# Mutations in a minibinder against a Bacilli ATPase nucleotide-binding domain protein

The target is an ATPase F1/V1/A1 complex alpha/beta subunit nucleotide-binding domain-containing protein from Bacilli, possibly a single domain of it.

Target sequence: MICIYVAIGQKESTVRGVVETLRKHGALDYTIVVTASASQPAPLLYLAPYAGVTMGEEFMYNGKHVLVVYDDLSKQAAAYRELSLLLRRPPGREAFPGDVFYLHSRLLERAAKLDDEKGVLSQHCLS

Starting 74-residue minibinder: SEEEAHRMILSITRFVARGGSTQTKLDYLTPAFDIYQNPDKDFAREILNTARESMRRPDPAALRLIDRFLGELN

Folding the sequences together gives this model.
């Protein structure tokens, strides 16, 4: 099994703590950590989860069982809202048609289970 | 810095274009284009060209989206 931990908008010290916990439990042998720190601009926080999804899809199609964990998508949602207010700001302001709920639904649709010769991709969101 | 963020976004674009499913490419490229199409047309173009150049195999749906977005910048 391959685990991909996606840290979205977390402090570097928090991410280092997660890595240390993974190391102590021997989990770093099968875990990839993807991070977009809290100090990074909103576009990166919004787009970084797609790197995690892509890595998960790559391993799945190579016959691996993969778990992607997002910590956490509320930070991506906050980045999305910041971008909507600043970049797509018409008079009469309106939420993006794929609001936060729809955004996360589309990202999480990538979960799949395949037959014996293919992998499984599972996703989990932390809060 | 903005320059560092742009480099990281291009790196993500390469990963998604090389390894992402068709739907993941579409779901990535649309917001990536939307974010930059007005405030930074040159970077929006660079994202799209990077995605096209990074594909291992032609993905017709993704290529059609890229071509459509490039046309909107002109």
């Amino acid at each position: 099994m391959i685990c991909i931990y996606v840290a979205i908008g977390q402090k570097e010290s928090t991410v280092r703590g997660v890595v240390e916990t993974l190391r102590k439990h021997g989990a770093l042998d099968y875990t990839i950590v993807v991070t977009a720190s809290a100090s990074q601009p909103a576009p990166l926080l919004y787009l970084a989860p797609y790197a995690g999804v892509t890595m998960g899809e790559e391993f799945m199609y190579n016959g691996k069982h993969v778990l992607v964990v997002y910590d956490d998508l509320s930070k991506q949602a906050a980045a999305y809202r910041e971008l909507s207010l600043l970049l797509r700001r018409p008079p009469g302001r309106e939420a993006f048609p794929g609001d936060v709920f729809y955004l996360h639904s589309r990202l999480l649709e990538r979960a799949a289970k395949l037959d014996d010769e293919k992998g499984v991709l599972s996703q989990h969101c932390l809060s | 810095s903005e320059e560092e963020a742009h480099r990281m976004i291009l790196s993500i674009t390469r990963f998604v274009a090389r390894g992402g499913s068709t739907q993941t490419k579409l779901d990535y490229l649309t917001p990536a284009f939307d974010i930059y199409q007005n405030p930074d047309k040159d970077f929006a173009r660079e994202i799209l060209n990077t995605a096209r150049e990074s594909m291992r195999r032609p993905d017709p749906a993704a290529l059609r989206l890229i071509d459509r977005f490039l046309g909107e910048l002109n």

The site is mostly helical. The binder's first two helices cover a hydrophobic stretch of the target that includes Pro41, Pro43, Leu44, Tyr46, Leu47, Tyr50 and Met55. Beside it, target Glu57, Arg106 and Arg110 form a charged patch, met by the binder's connecting loop and the start of helix 2. All structures and binding effects here are computed, not measured.

1. With Gln23→Ala and Tyr28→Trp in helix 2, predicted affinity falls sharply. In the starting binder, Gln23 lies against target Arg110 with a backbone hydrogen bond, and Tyr28 rests on target Leu47 and Tyr50. The variant cannot be placed reliably, so crowding by the larger indole is only one possible cause.

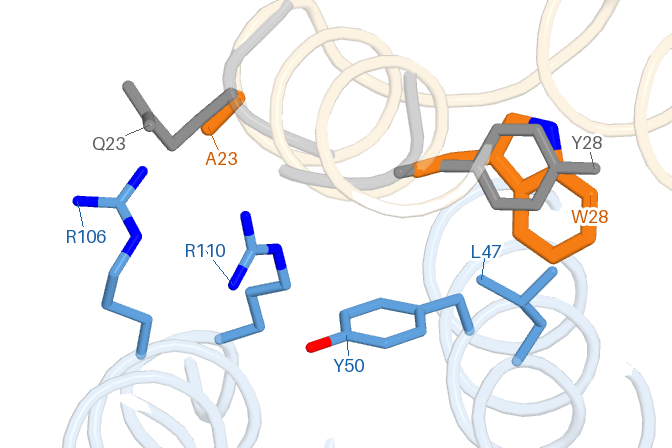
Tyr28→Trp and Gln23→Ala near target Leu47, Tyr50, Arg106 and Arg110, with old side chains gray, new ones orange and target residues blue. Each close-up shows one of several predicted models, with close polar atoms joined by dashes; the text counts only contacts that most of the models share.

2. Ala5→Asp with Ala32→Arg is computed to be highly unfavorable. The two binder alanines sit against target Pro41 and Leu47, respectively. No dependable complex emerges, plausibly because charged groups are costly to bury where methyl groups meet nonpolar surface.

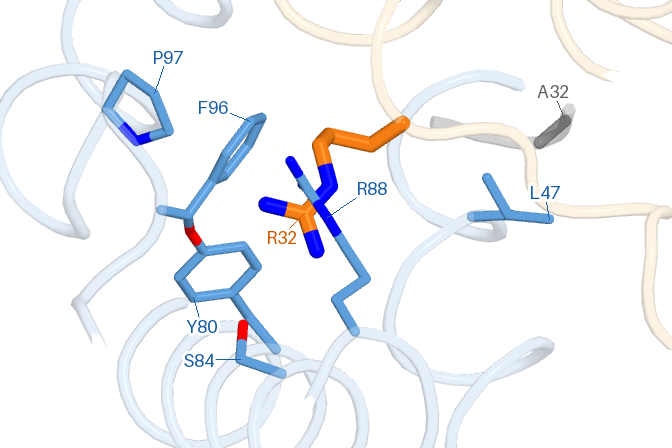
Ala32→Arg, overlaid on the earlier design's pose, with target Leu47, Tyr80, Ser84, Arg88 and Phe96.

3. Met8→Trp and Ile35→Phe are predicted to diminish binding. Binder position 8 stays on target Leu44. Binder Ile35 nestles among target Pro43, Tyr46, Leu47 and Leu83, whereas phenylalanine trades Leu47 for Leu87. A flat ring may fit this hollow less well than a branched chain, though the tryptophan could also be responsible.

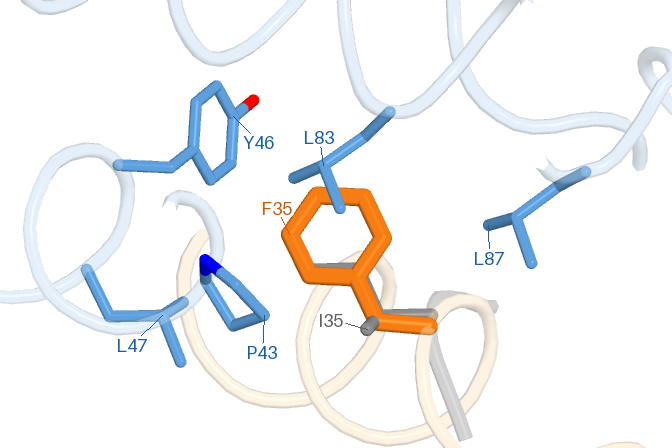
Ile35→Phe among target Pro43, Tyr46, Leu47, Leu83 and Leu87.

4. For Ile12→Met plus Tyr36→Gln, computed binding goes down steeply. Binder Ile12 touches target Ala48, and binder Tyr36 covers target Pro43. The variant's placement is uncertain, but a more flexible chain and the loss of a ring against proline could each loosen the packing.

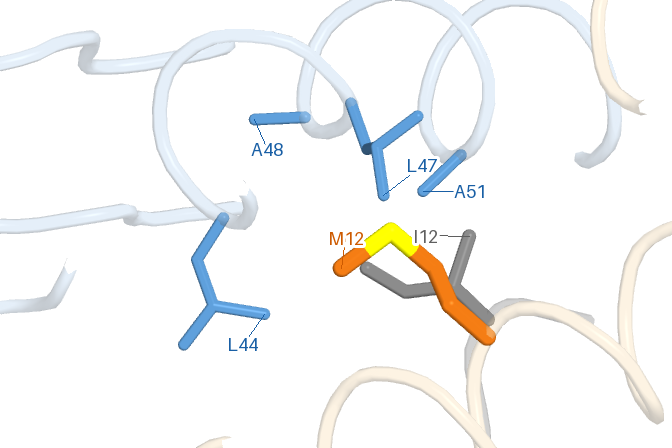
Ile12→Met beside target Leu44, Leu47, Ala48 and Ala51.

5. The variant with Phe15→Ala, Ser21→Asn, Thr24→Ser and Tyr36→His is far inferior by the score. The original rings contact target Met55 and Pro43, while both hydroxyl residues hydrogen-bond to target Glu57, the threonine also reaching Arg110. With so much altered and no trustworthy pose, the loss cannot be assigned.

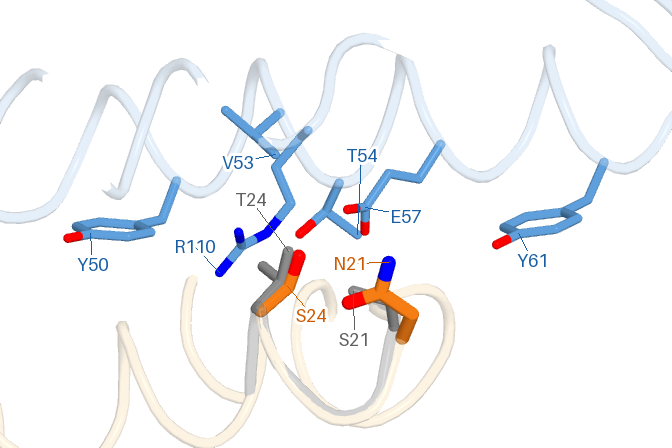
Thr24→Ser and Ser21→Asn, overlaid on the earlier design's pose, near target Thr54, Glu57, Tyr61 and Arg110.

6. Met8→Lys and Pro31→Ala are predicted to boost binding, and this variant becomes the running best. The positions keep their respective target partners, Leu44 and Tyr46, so contacts do not explain the gain. Removing a proline may steady helix 2, and lysine can lay its hydrocarbon stem on leucine while leaving its charge in water.

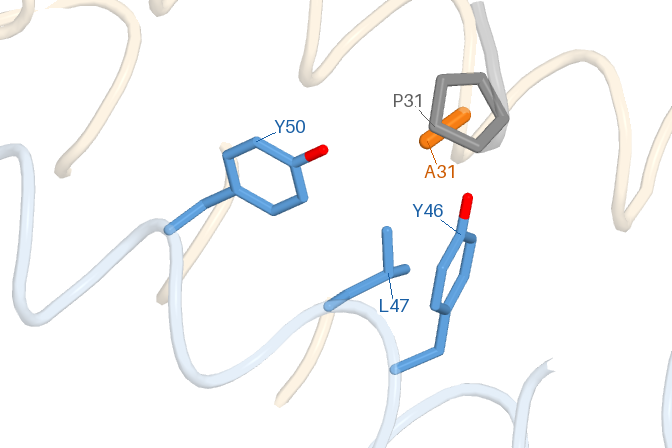
Pro31→Ala next to target Tyr46, Leu47 and Tyr50.

7. Together, Ser21→Tyr, Gln23→Asp, Ile35→Asn and Tyr36→Trp make predicted affinity fall a long way. No convincing binding mode remains. Asparagine puts a polar amide into the target's hydrophobic hollow around Leu47 and Leu83, and tyrosine probably cannot copy serine's short reach to target Glu57. Any of the four could contribute.

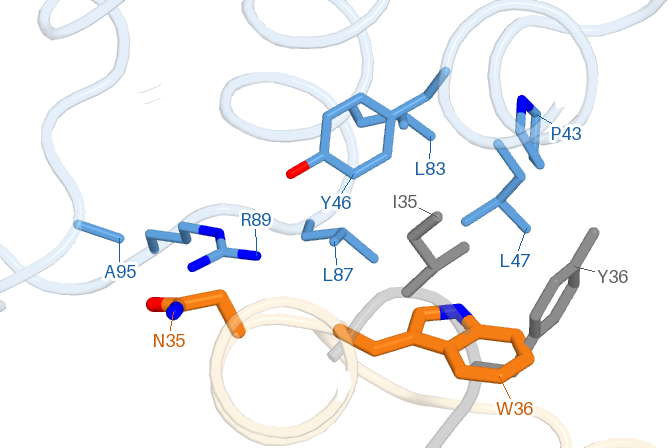
Ile35→Asn and Tyr36→Trp, overlaid on the earlier design's pose, with target Pro43, Tyr46, Leu47, Leu83 and Leu87.

8. Lys8→Gln with Val16→Ile is computed to be unfavorable. Glutamine still meets target Leu44, and isoleucine adds target Thr54 to valine's contact with Tyr50. However, binder Ile12 loses target Ala48, suggesting that extra bulk at position 16 may disturb packing one turn away.

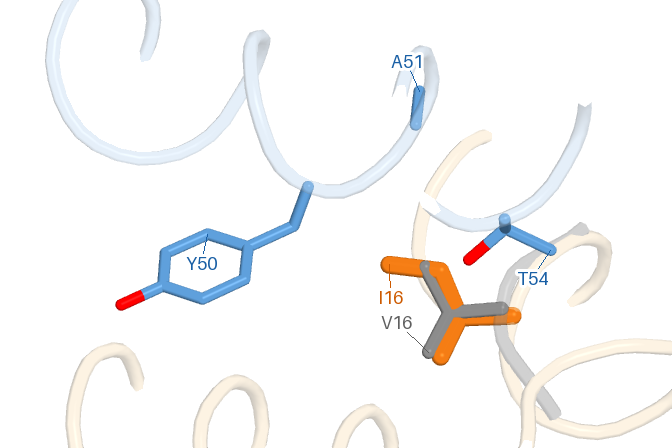
Val16→Ile against target Tyr50, Ala51 and Thr54.

9. With Phe15→Leu and Gly19→Asn in helix 1, predicted affinity rises, and both join the running best. Leucine preserves the ring's contacts with target Ala51, Thr54 and Met55. Where glycine only grazes the target, asparagine lies against Glu58 and hydrogen-bonds to it. That added contact is a plausible source of the gain, although neither mutation is tested alone.

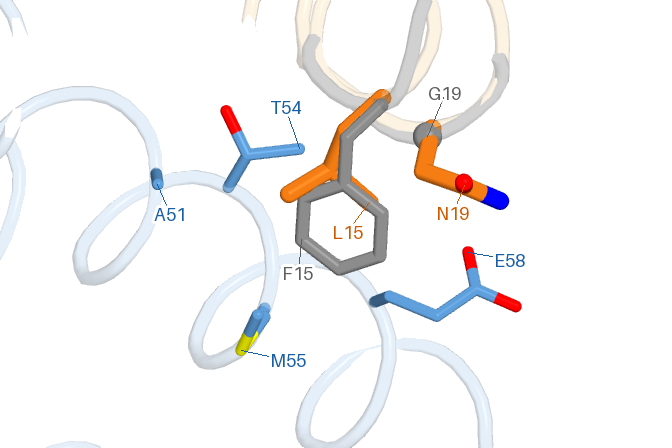
Phe15→Leu and Gly19→Asn with target Ala51, Thr54, Met55 and Glu58.

10. Ser21→Tyr and Ile35→Asp are predicted to diminish binding greatly. The pair replaces a hydrogen-bonding partner of target Glu57 and brings a carboxylate to the hollow by target Leu47 and Leu83. Either could be costly, and the modelled complex is too uncertain to separate them.

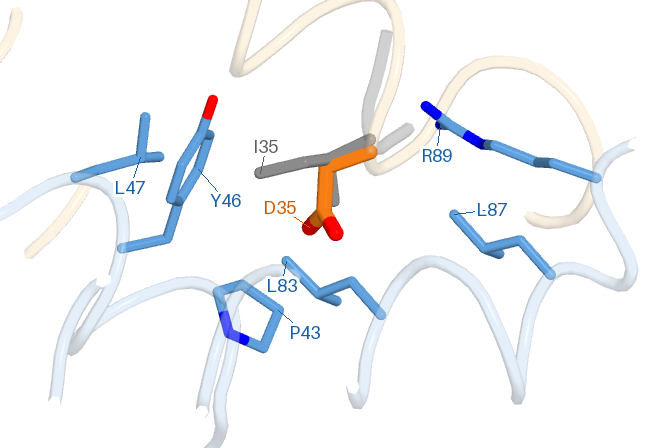
Ile35→Asp, overlaid on the earlier design's pose, among target Pro43, Tyr46, Leu47 and Leu83.

11. Glu4→Gly, Ile12→Leu, Gln23→Arg and Tyr28→Phe leave computed binding about level, and the running best stands. Glycine gives up a faint contact with target Gln40, and leucine keeps target Ala51 while swapping Ala48 for Leu47. Arginine forms a salt bridge with target Glu109 but approaches Arg106 and Arg110, so attraction and repulsion may cancel. Phenylalanine retains target Leu47 and Tyr50, suggesting that the hydroxyl is dispensable.

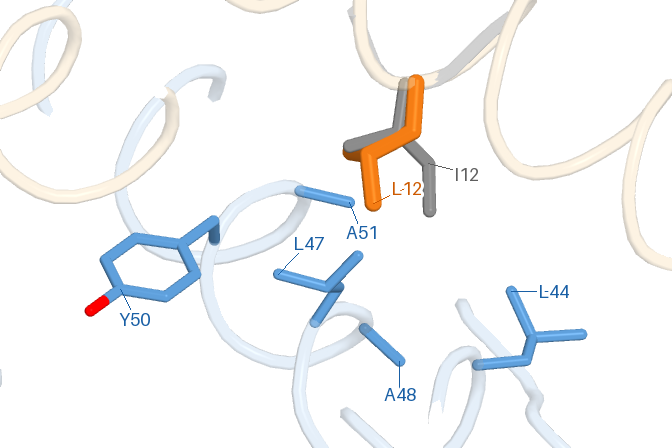
Ile12→Leu near target Leu44, Leu47, Ala48 and Ala51.

12. Asp34→Trp with Ile35→Asp is far inferior by the score. Tryptophan gives up a salt bridge to target Arg89 and spreads over Tyr80, Leu83, Ser84, Leu87 and Phe96. Binder Asp35 keeps only target Tyr46, and binder Ile9 loses target Pro43. The broad new contact apparently cannot repay the lost salt bridge and hydrophobic packing.

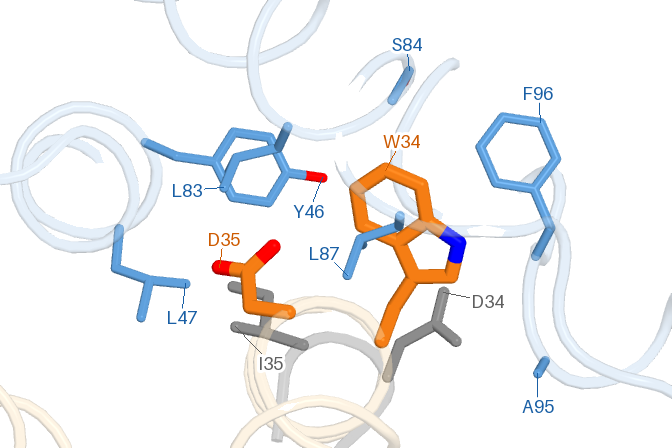
Asp34→Trp and Ile35→Asp with target Tyr46, Leu83, Ser84, Leu87 and Phe96.

13. After Gly20→Gln and Ala32→Leu, computed binding goes down sharply. The binder's loop glycine skims target Thr54 and Glu57, and its Ala32 faces target Leu47. Without a reliable pose the reasons are conjecture: the turn may need glycine's flexibility, or position 32 may lack room, which would also fit the arginine in variant 2.

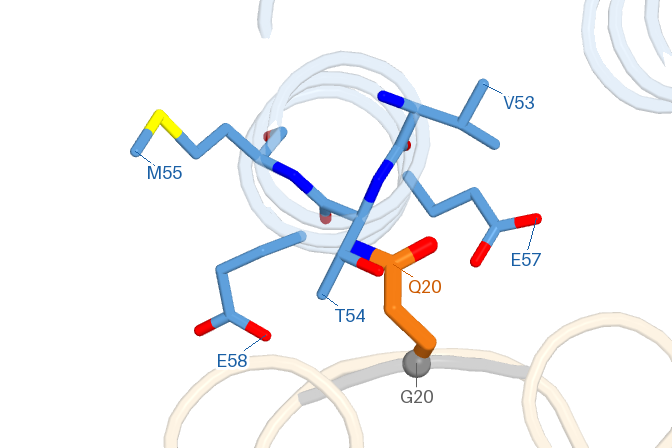
Gly20→Gln, overlaid on the earlier design's pose, near target Thr54, Glu57 and Glu58.

14. Ile9→Met and Val16→Met are computed to be strongly unfavorable. Binder Met9 adds target Leu44 to Pro43 and Leu47, but binder Met16 leaves target Tyr50 and merely brushes Thr54. Binder Ala32 also comes off target Leu47. Long, flexible chains seem to seat the helices less well than the compact, branched originals.

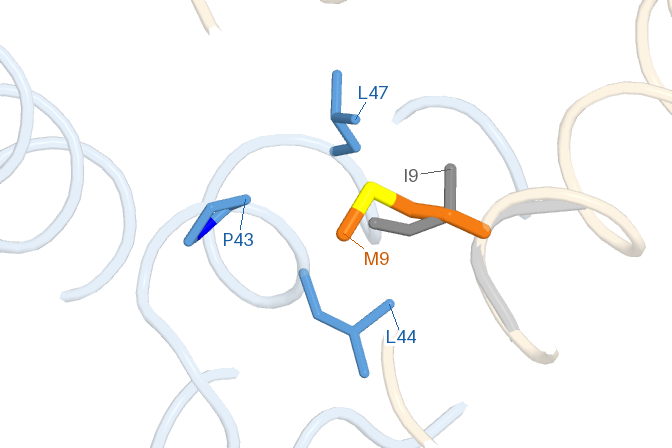
Ile9→Met beside target Pro43, Leu44 and Leu47.

15. With Lys8→Arg, Val16→Thr, Gln23→Leu and Asp27→Tyr, predicted affinity falls heavily. The binder shifts, losing the salt bridges from its Asp27 to target Arg106 and Arg110, and the hydrogen bond from its Thr24 to Arg110. The new threonine and tyrosine make only glancing contact, and the leucine nothing lasting. Binder Arg8 gains a hydrogen bond to the backbone of target Thr35, but the lost charge pairing probably outweighs it.

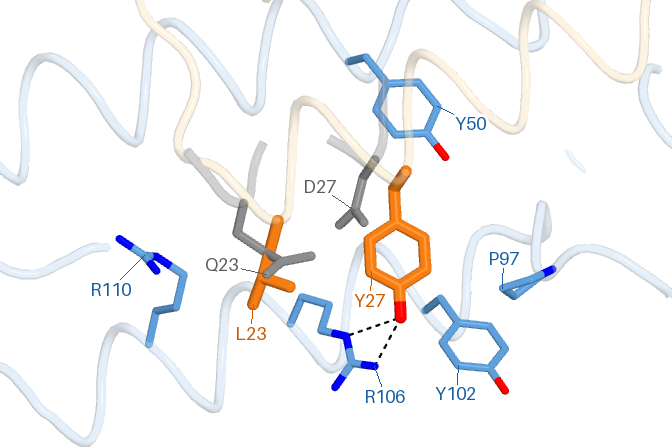
Asp27→Tyr and Gln23→Leu with target Tyr50, Tyr102, Arg106 and Arg110.

16. The variant carrying Ala5→Val, Ser21→Thr, Gln37→Ile and Leu70→Glu is superior by the score and becomes the running best. Valine reaches target Leu44 as well as Pro41. Threonine keeps serine's hydrogen bonds to target Glu57 and adds packing against Glu57 and Tyr61. These modest enlargements may explain the gain, despite binder Ile9 losing target Pro43. Binder positions 37 and 70 make no persistent target contact, but could act indirectly.

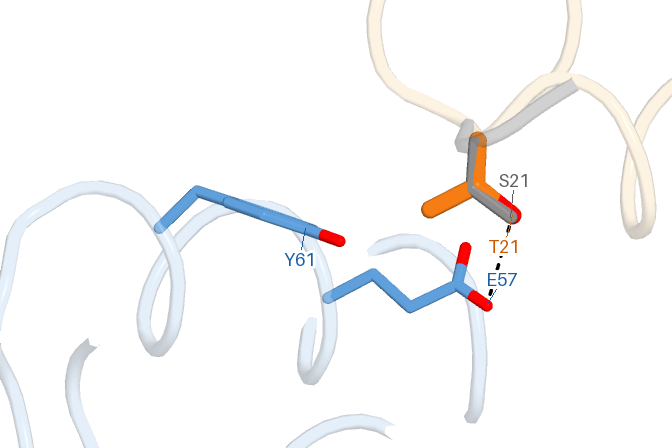
Ser21→Thr next to target Glu57 and Tyr61.

17. Ala31→Asn and Ile37→Leu leave predicted affinity essentially unchanged and are not kept. Asparagine hydrogen-bonds to target Tyr46 and Tyr50, leucine grazes target Pro90 and Arg93, and binder Asp34 and Glu72 gain salt bridges to that arginine. Meanwhile, binder Val5 and Ile9 lose target Leu44, so lost packing may offset the polar gains.

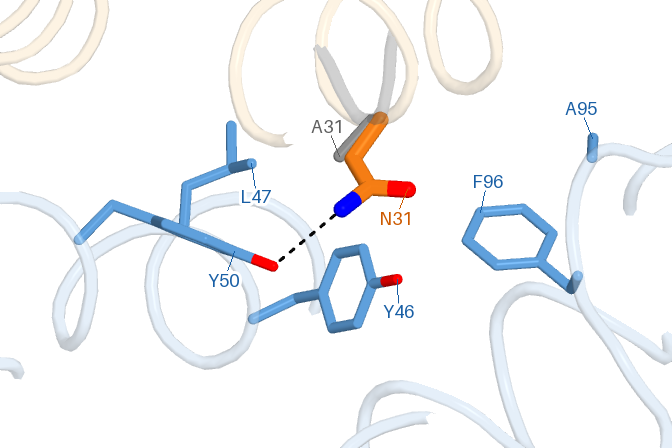
Ala31→Asn near target Tyr46, Leu47, Tyr50 and Phe96.

18. Val5→Leu with Asn19→Tyr is about even by the score, so the running best stays. Leucine keeps target Pro41, but both it and binder Ile9 lose target Leu44. Tyrosine rests on target Glu58 as asparagine does, and binder Lys8 gains a hydrogen bond to target Gln40. The larger side chains appear to bring no net benefit.

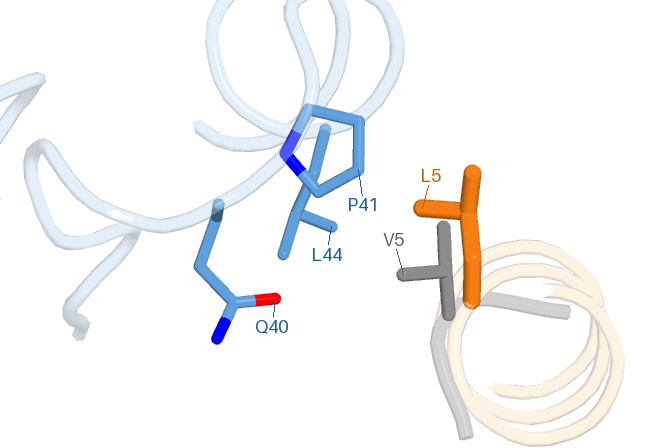
Val5→Leu with target Gln40, Pro41 and Leu44.

The best design overall is variant 16, whose predicted binding is far better than that of the start. It carries Ala5→Val, Met8→Lys, Phe15→Leu, Gly19→Asn, Ser21→Thr, Pro31→Ala, Gln37→Ile and Leu70→Glu, and its interface is modelled with confidence.

Final sequence: SEEEVHRKILSITRLVARNGTTQTKLDYLTAAFDIYINPDKDFAREILNTARESMRRPDPAALRLIDRFEGELN

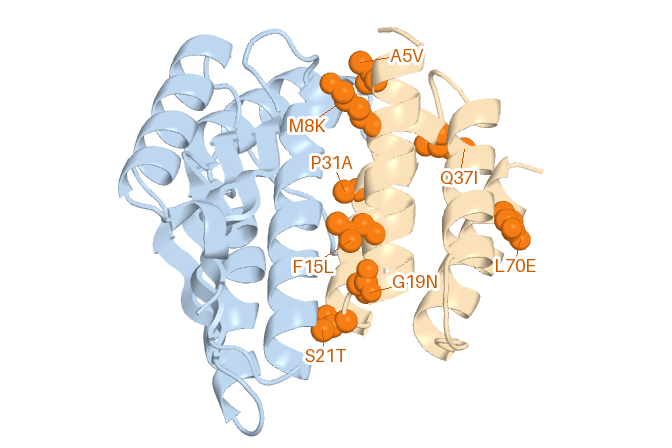
The whole final complex, with the target pale blue, the binder pale orange and side chains that differ from the start as orange spheres.

Because every variant combines mutations, the preferences of single positions are inferences. Along binder helix 1, the predictions favor compact aliphatic side chains: Val5, Ile9, Ile12, Leu15 and Val16 follow the target from Pro41 to Met55, with binder Lys8 on target Leu44. On helix 2, they favor alanine at 31 and 32, aromatic rings at 28 and 36, and isoleucine at 35 in the hollow formed by target Pro43, Tyr46, Leu47 and Leu83.

At the charged patch, the predictions favor small hydroxyl residues at binder positions 21 and 24 for target Glu57, aspartate at 27 for target Arg106 and Arg110, and a side chain at 19 that reaches target Glu58. They disfavor variants with a polar or charged residue at binder position 35, bulk at 21 or 32, or a replacement for Val16 or Asp27. Added contacts are not expected to help when they cost the existing packing or charge pairing.